The target was an anti-sigma factor antagonist from Streptomycetaceae, and the starting binder was a 121-residue nanobody for which no reliable position on the target was predicted. All structures and outcomes here were computed, and none was checked by experiment. Residues are numbered sequentially along each chain, without an antibody scheme.

Target sequence: MSPMEQNLDVEVEIHDPSTAVVTIQGELDVDTATLLHHHLANQALHGRRHLVLDLSAVGFMDSSGLNVLIRATRETRATGGDLHLAAPTPQVAKLFDLTGLSLTTAVHEDVEAALTALKGAGTPT

Starting nanobody: QVQLVESGGGLVQAGGSLRLSCAASGFTSSNSAIWWYRQAPGKEREWVAAIKFGGDTTWYADSVKGRFTISRDNAKNTVYLQMNSLKPEDTAVYYCNVAQIDPEFGLWQYWGQGTQVTVSA

The first variant combined F53L in the binder's CDR2 with E104L, L107F and Q109E in CDR3. With the starting design unplaced, none of the old residues had known contacts. Our model estimated that these mutations diminished binding. The variant was also unplaced, so no contact explained the decline.

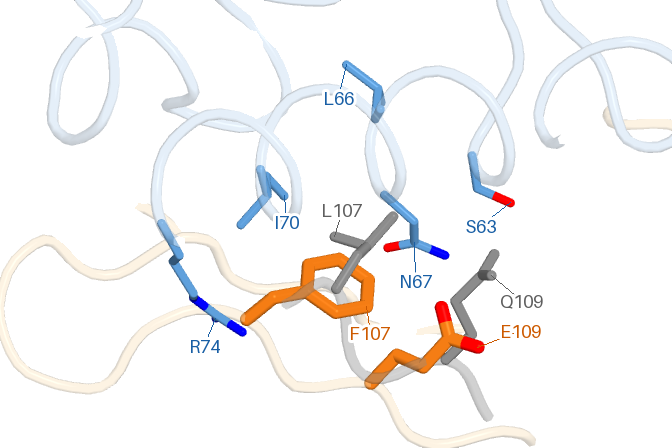
Binder mutations L107F and Q109E with target S63, L66, N67, I70 and R74, showing old side chains in gray, new ones in orange and the target's in blue. Each close-up shows one of several predicted models, with close polar atoms joined by dashes; the description keeps to bonds found in a majority of the models.

Returning to the start, the next variant removed a positive charge from CDR2 with K52S and altered CDR3 with G106Y, W108Y and Q109E. In this binder, the set was predicted to reduce binding, and no dependable pose emerged.

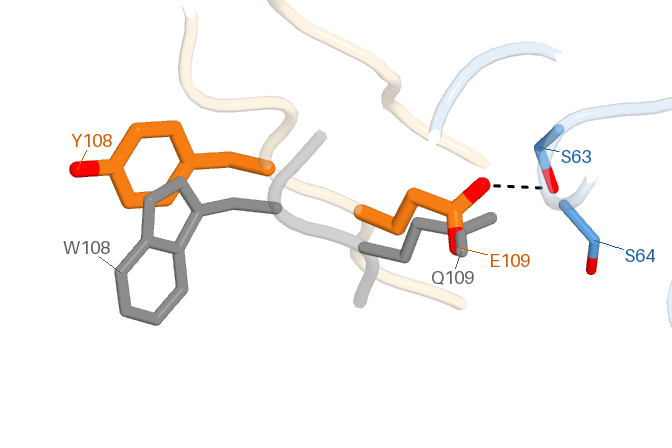
Binder mutations Q109E and W108Y with target S63 and S64.

N31Q lengthened an amide side chain in CDR1, while L107N made a hydrophobic CDR3 position polar. With these mutations, binding was likely to be poorer. The binder's position remained uncertain, leaving the cause open.

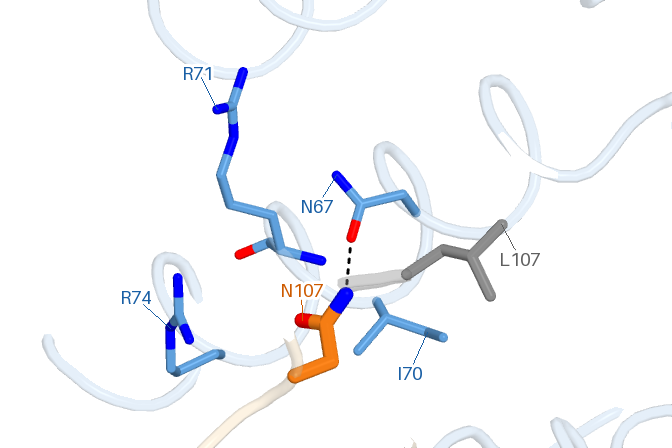
Binder mutation L107N, with the designs superimposed, and target N67, I70, R71 and R74.

K52E reversed a charge in CDR2 and W59S removed a large ring, alongside I101T and D102V in CDR3. The computed verdict was detrimental, again without an interface to interpret.

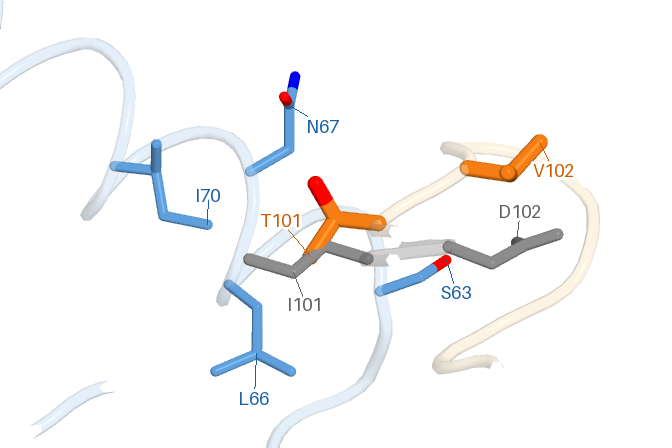
Binder mutations I101T and D102V, with the designs superimposed, and target S63, L66, N67 and I70.

Another variant placed opposite charges in CDR1 through N31K and A33E, and added T58H in CDR2 and E104G in CDR3. The model estimated weaker binding than for the start and could not place the variant with confidence.

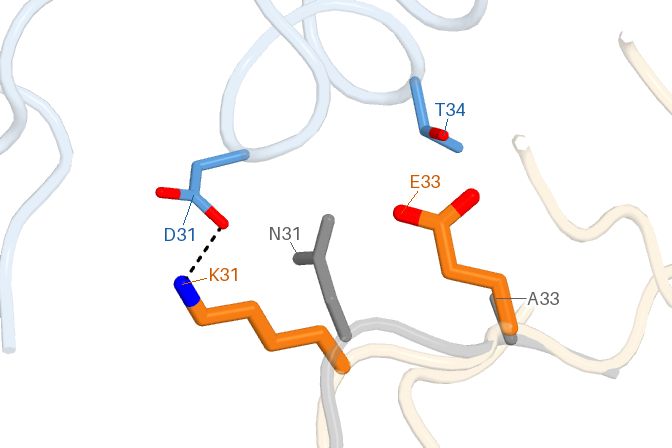
Binder mutations A33E and N31K, with the designs superimposed, and target D31 and T34.

G106E and L107V put an acid and a shorter, branched side chain next to each other in CDR3. In this binder, the pair was expected to reduce binding. The pose stayed unresolved.

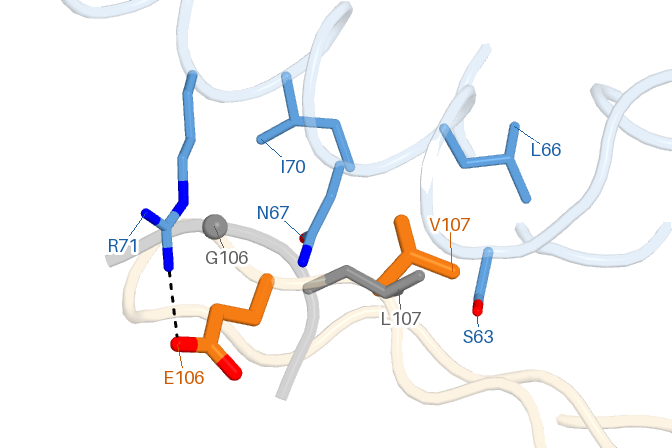
Binder mutations L107V and G106E with target S63, L66, N67, I70 and R71.

N31S, A33S and K52S introduced serines into CDR1 and CDR2, and I101G removed a side chain from CDR3. Binding was likely to be poorer with these changes, though there were no trustworthy contacts to say why.

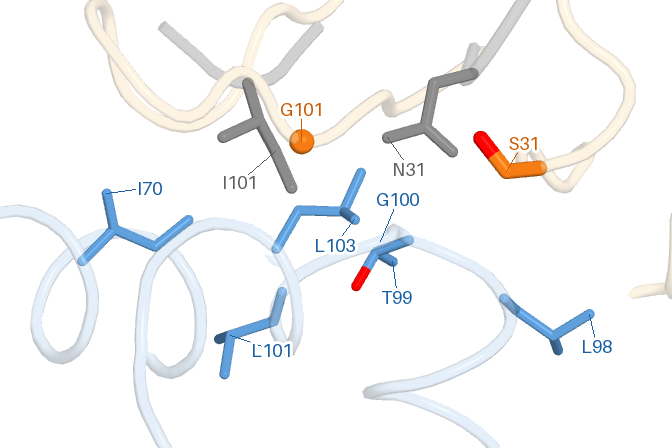
Binder mutations I101G and N31S with target I70, L98, T99, G100, L101 and L103.

E104L and G106Y together made CDR3 bulkier and more hydrophobic. The computed verdict was inconsequential. No reliable pose appeared, and the start remained the running best.

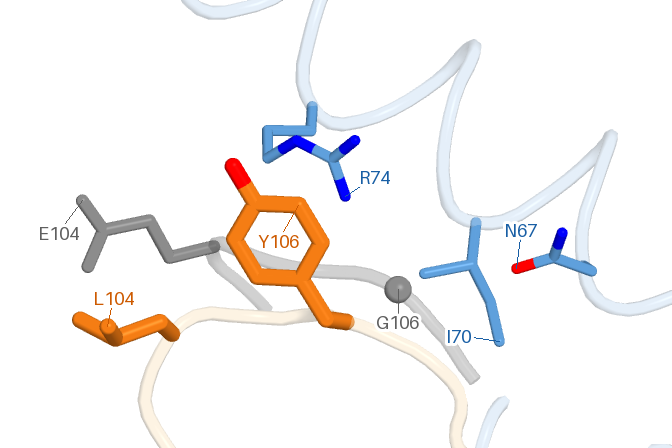
Binder mutations G106Y and E104L with target N67, I70 and R74.

T58H and W59L changed two neighbors in CDR2. Our model estimated that they left binding about the same. This variant also lacked a settled position and was not carried forward.

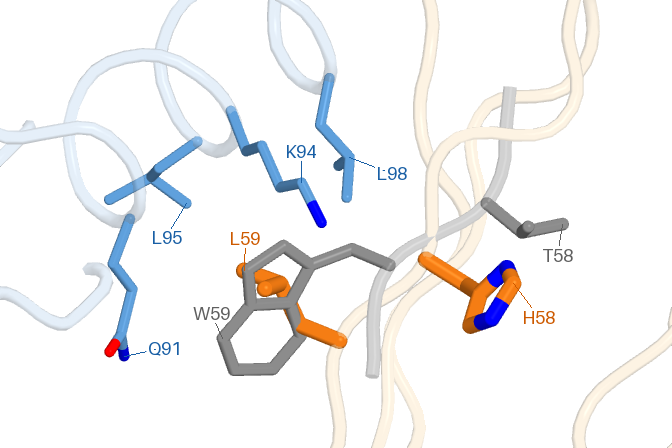
Binder mutations W59L and T58H with target Q91, K94, L95 and L98.

I51A and F53V trimmed two hydrophobic side chains in CDR2, while F105L and G106Y moved the aromatic ring one position along CDR3. In this binder, the combination was predicted to boost binding, and it became the running best.

There was now an interface to read. Binder L105 packed against target T73, R74, R77 and T104, and its backbone formed a hydrogen bond with R74. Binder Y106 also lay against that arginine. In CDR2, A51 grazed target L98 and V53 made no consistent contact. Arginine offers a hydrocarbon stem and a flat charged tip, which plausibly suited the leucine and tyrosine. However, G106Y had appeared in two earlier variants without a gain, so the credit belonged to the combination.

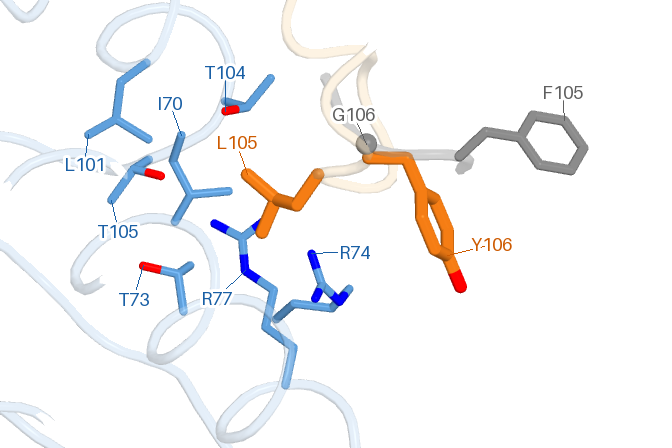
Binder mutations F105L and G106Y, with the designs superimposed, and target I70, T73, R74, R77, L101, T104 and T105.

A99I and Q109E then changed two CDR3 residues that had no steady contact with the target. With these mutations, binding was likely to be better, and both joined the running best. Each new side chain only brushed target S63. Elsewhere, binder L107 gained packing against target L66, while binder I101 lost its packing against target T99. The benefit may therefore have come from a small adjustment of the loop. Q109E had also occurred in two poorer variants, so its value alone was unknown.

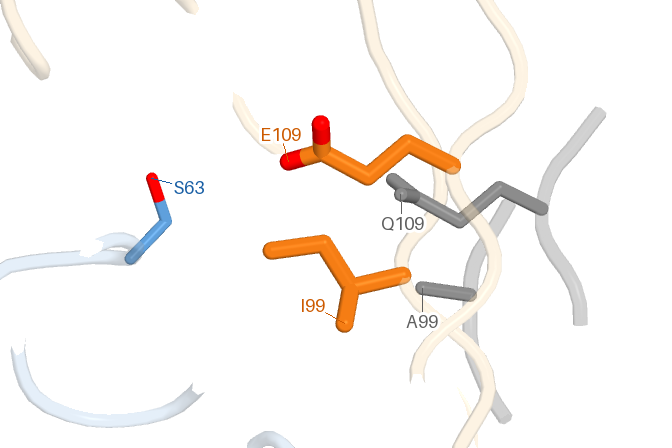
Binder mutations Q109E and A99I with target S63.

A33M and K52M placed methionines in CDR1 and CDR2. Binder A33 had packed against target L98. Binder K52 had packed there too, while forming a salt bridge with target D97 and a hydrogen bond to its backbone. The computed verdict was strongly detrimental, and the model could no longer place the binder. Methionine can supply neither of lysine's polar interactions, and it may have been too large for the space at position 33. Either change could have been responsible.

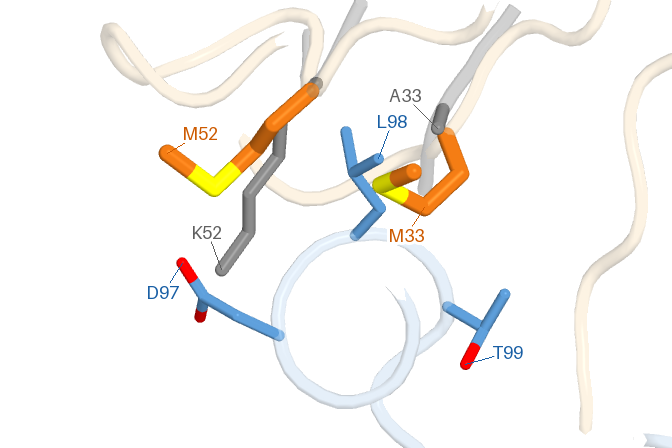
Binder mutations K52M and A33M, with the designs superimposed, and target D97, L98 and T99.

The next variant combined S32V, I99L, E104T and Y106W. Binder S32, I99 and E104 had lightly touched target L98, S63 and R74, respectively, and Y106 had packed against R74. Our model estimated that the set diminished binding, so it was dropped.

Binder W106 still lay against target R74 and T104 grazed it. Binder L99 packed against target S63, while V32 had no steady contact. Binder W59 gained packing with target Q91 and K94, and binder I101 with target T99. Against this, binder W35 lost target L98, and binder Y37 lost a hydrogen bond to target S63. Those losses may have outweighed the gains, but the mixed contacts gave no clear explanation.

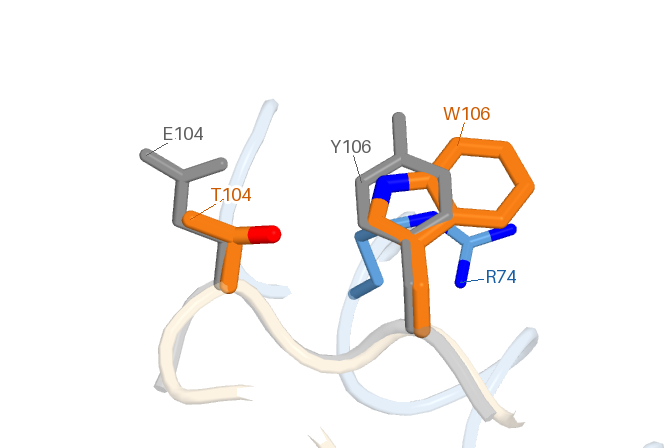
Binder mutations Y106W and E104T with target R74.

W35Q replaced a CDR1 tryptophan that packed against target L95, L98 and T99, and Q100R replaced a CDR3 glutamine with no steady contact. In this binder, the pair was predicted to boost binding greatly, and it became the running best.

The pose shifted. Binder Q35 retained only target L98, and R100 made no consistent contact. Binder A33 gained packing against target T99 and A50 against target L98, while binder V53 formed a backbone-to-backbone hydrogen bond with L98. Binder Y37 lost its bond to target S63, W47 left target D62, and E44 moved away from the like-charged target D31. Removing the bulky ring probably let CDR1 and CDR2 settle more closely around target L98, although an indirect contribution from Q100R could not be excluded.

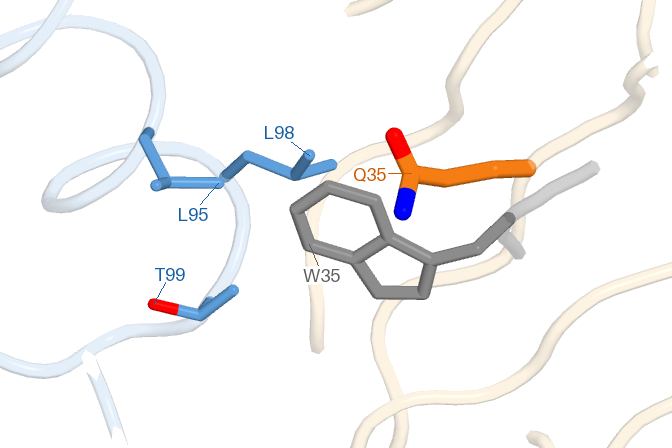
Binder mutation W35Q with target L95, L98 and T99.

K52R, E104Q, Y106P and L107V were tried on that design. Binder K52 had packed against target D97 and L98 and formed a salt bridge with D97. Binder E104 had grazed target R74, Y106 had packed against it, and L107 had rested on target L66, N67 and I70. With these mutations, binding was likely to be far poorer, and no reliable pose survived. Arginine kept the charge at position 52 but changed its shape, proline removed a ring and constrained the backbone, and valine had less reach than leucine. Any of these could have disturbed the fit.

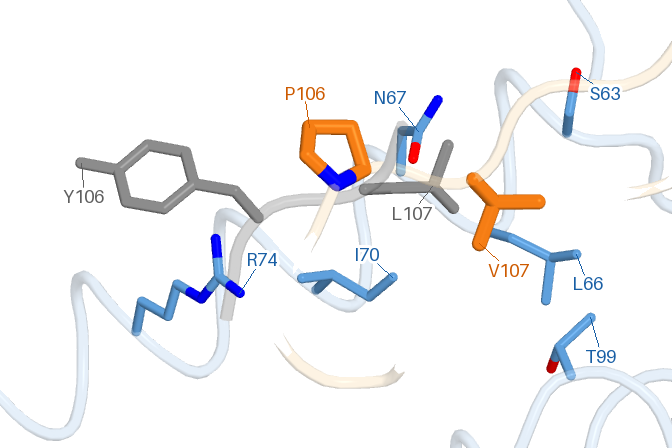
Binder mutations L107V and Y106P with target S63, L66, N67, I70, R74 and T99.

A33L enlarged the binder alanine that packed against target L98 and T99, while L107Q changed the leucine on target L66, N67 and I70. The computed verdict was strongly detrimental, and the binder's position became uncertain. Crowding at position 33 would fit the earlier methionine result, and a polar amide would be a poor partner for the target's leucine and isoleucine. The two effects were not separated.

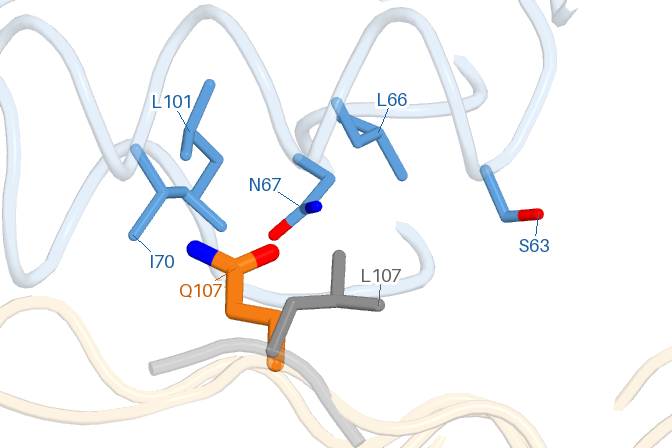
Binder mutation L107Q, with the designs superimposed, and target S63, L66, N67, I70 and L101.

The best design overall therefore carried W35Q, I51A, F53V, A99I, Q100R, F105L, G106Y and Q109E. Its interface was confidently modelled, and its predicted binding was far better than the start's.

Final nanobody: QVQLVESGGGLVQAGGSLRLSCAASGFTSSNSAIQWYRQAPGKEREWVAAAKVGGDTTWYADSVKGRFTISRDNAKNTVYLQMNSLKPEDTAVYYCNVIRIDPELYLWEYWGQGTQVTVSA

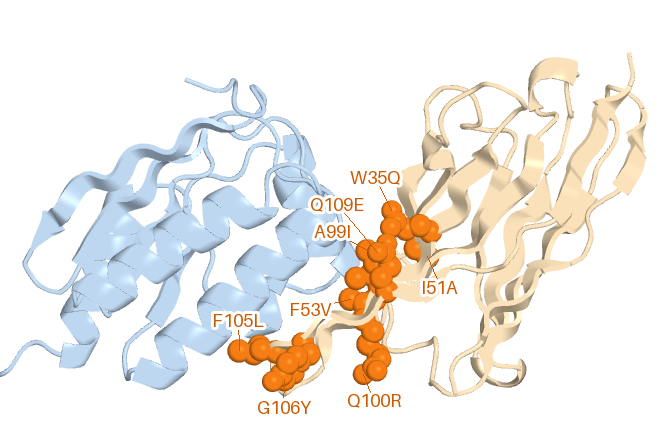
The final complex, with the target in pale blue, the binder in pale orange and side chains that differ from the start as orange spheres.

The predictions favored a binder that fitted closely around two neighboring, largely helical patches. At target L98 and T99, they favored compact side chains: binder A33 and A50, glutamine in place of tryptophan at 35, and V53 with its backbone bonded to L98. Binder K52 supplied a positive charge for target D97, and W59 covered target K94, D97 and L98. Binder I99 and I101 added hydrophobic packing on target T99, with I101 also reaching target I70 and L101.

On the other patch, the predictions favored leucine at binder 107 against target L66, N67 and I70, and leucine at 105 with tyrosine at 106 around target R74. Binder E109 accepted a hydrogen bond from target S63. The changes to avoid were enlarging binder A33, replacing K52, putting proline at 106, and shortening L107 or making it polar. Because every variant contained several mutations, these preferences were inferred from combinations.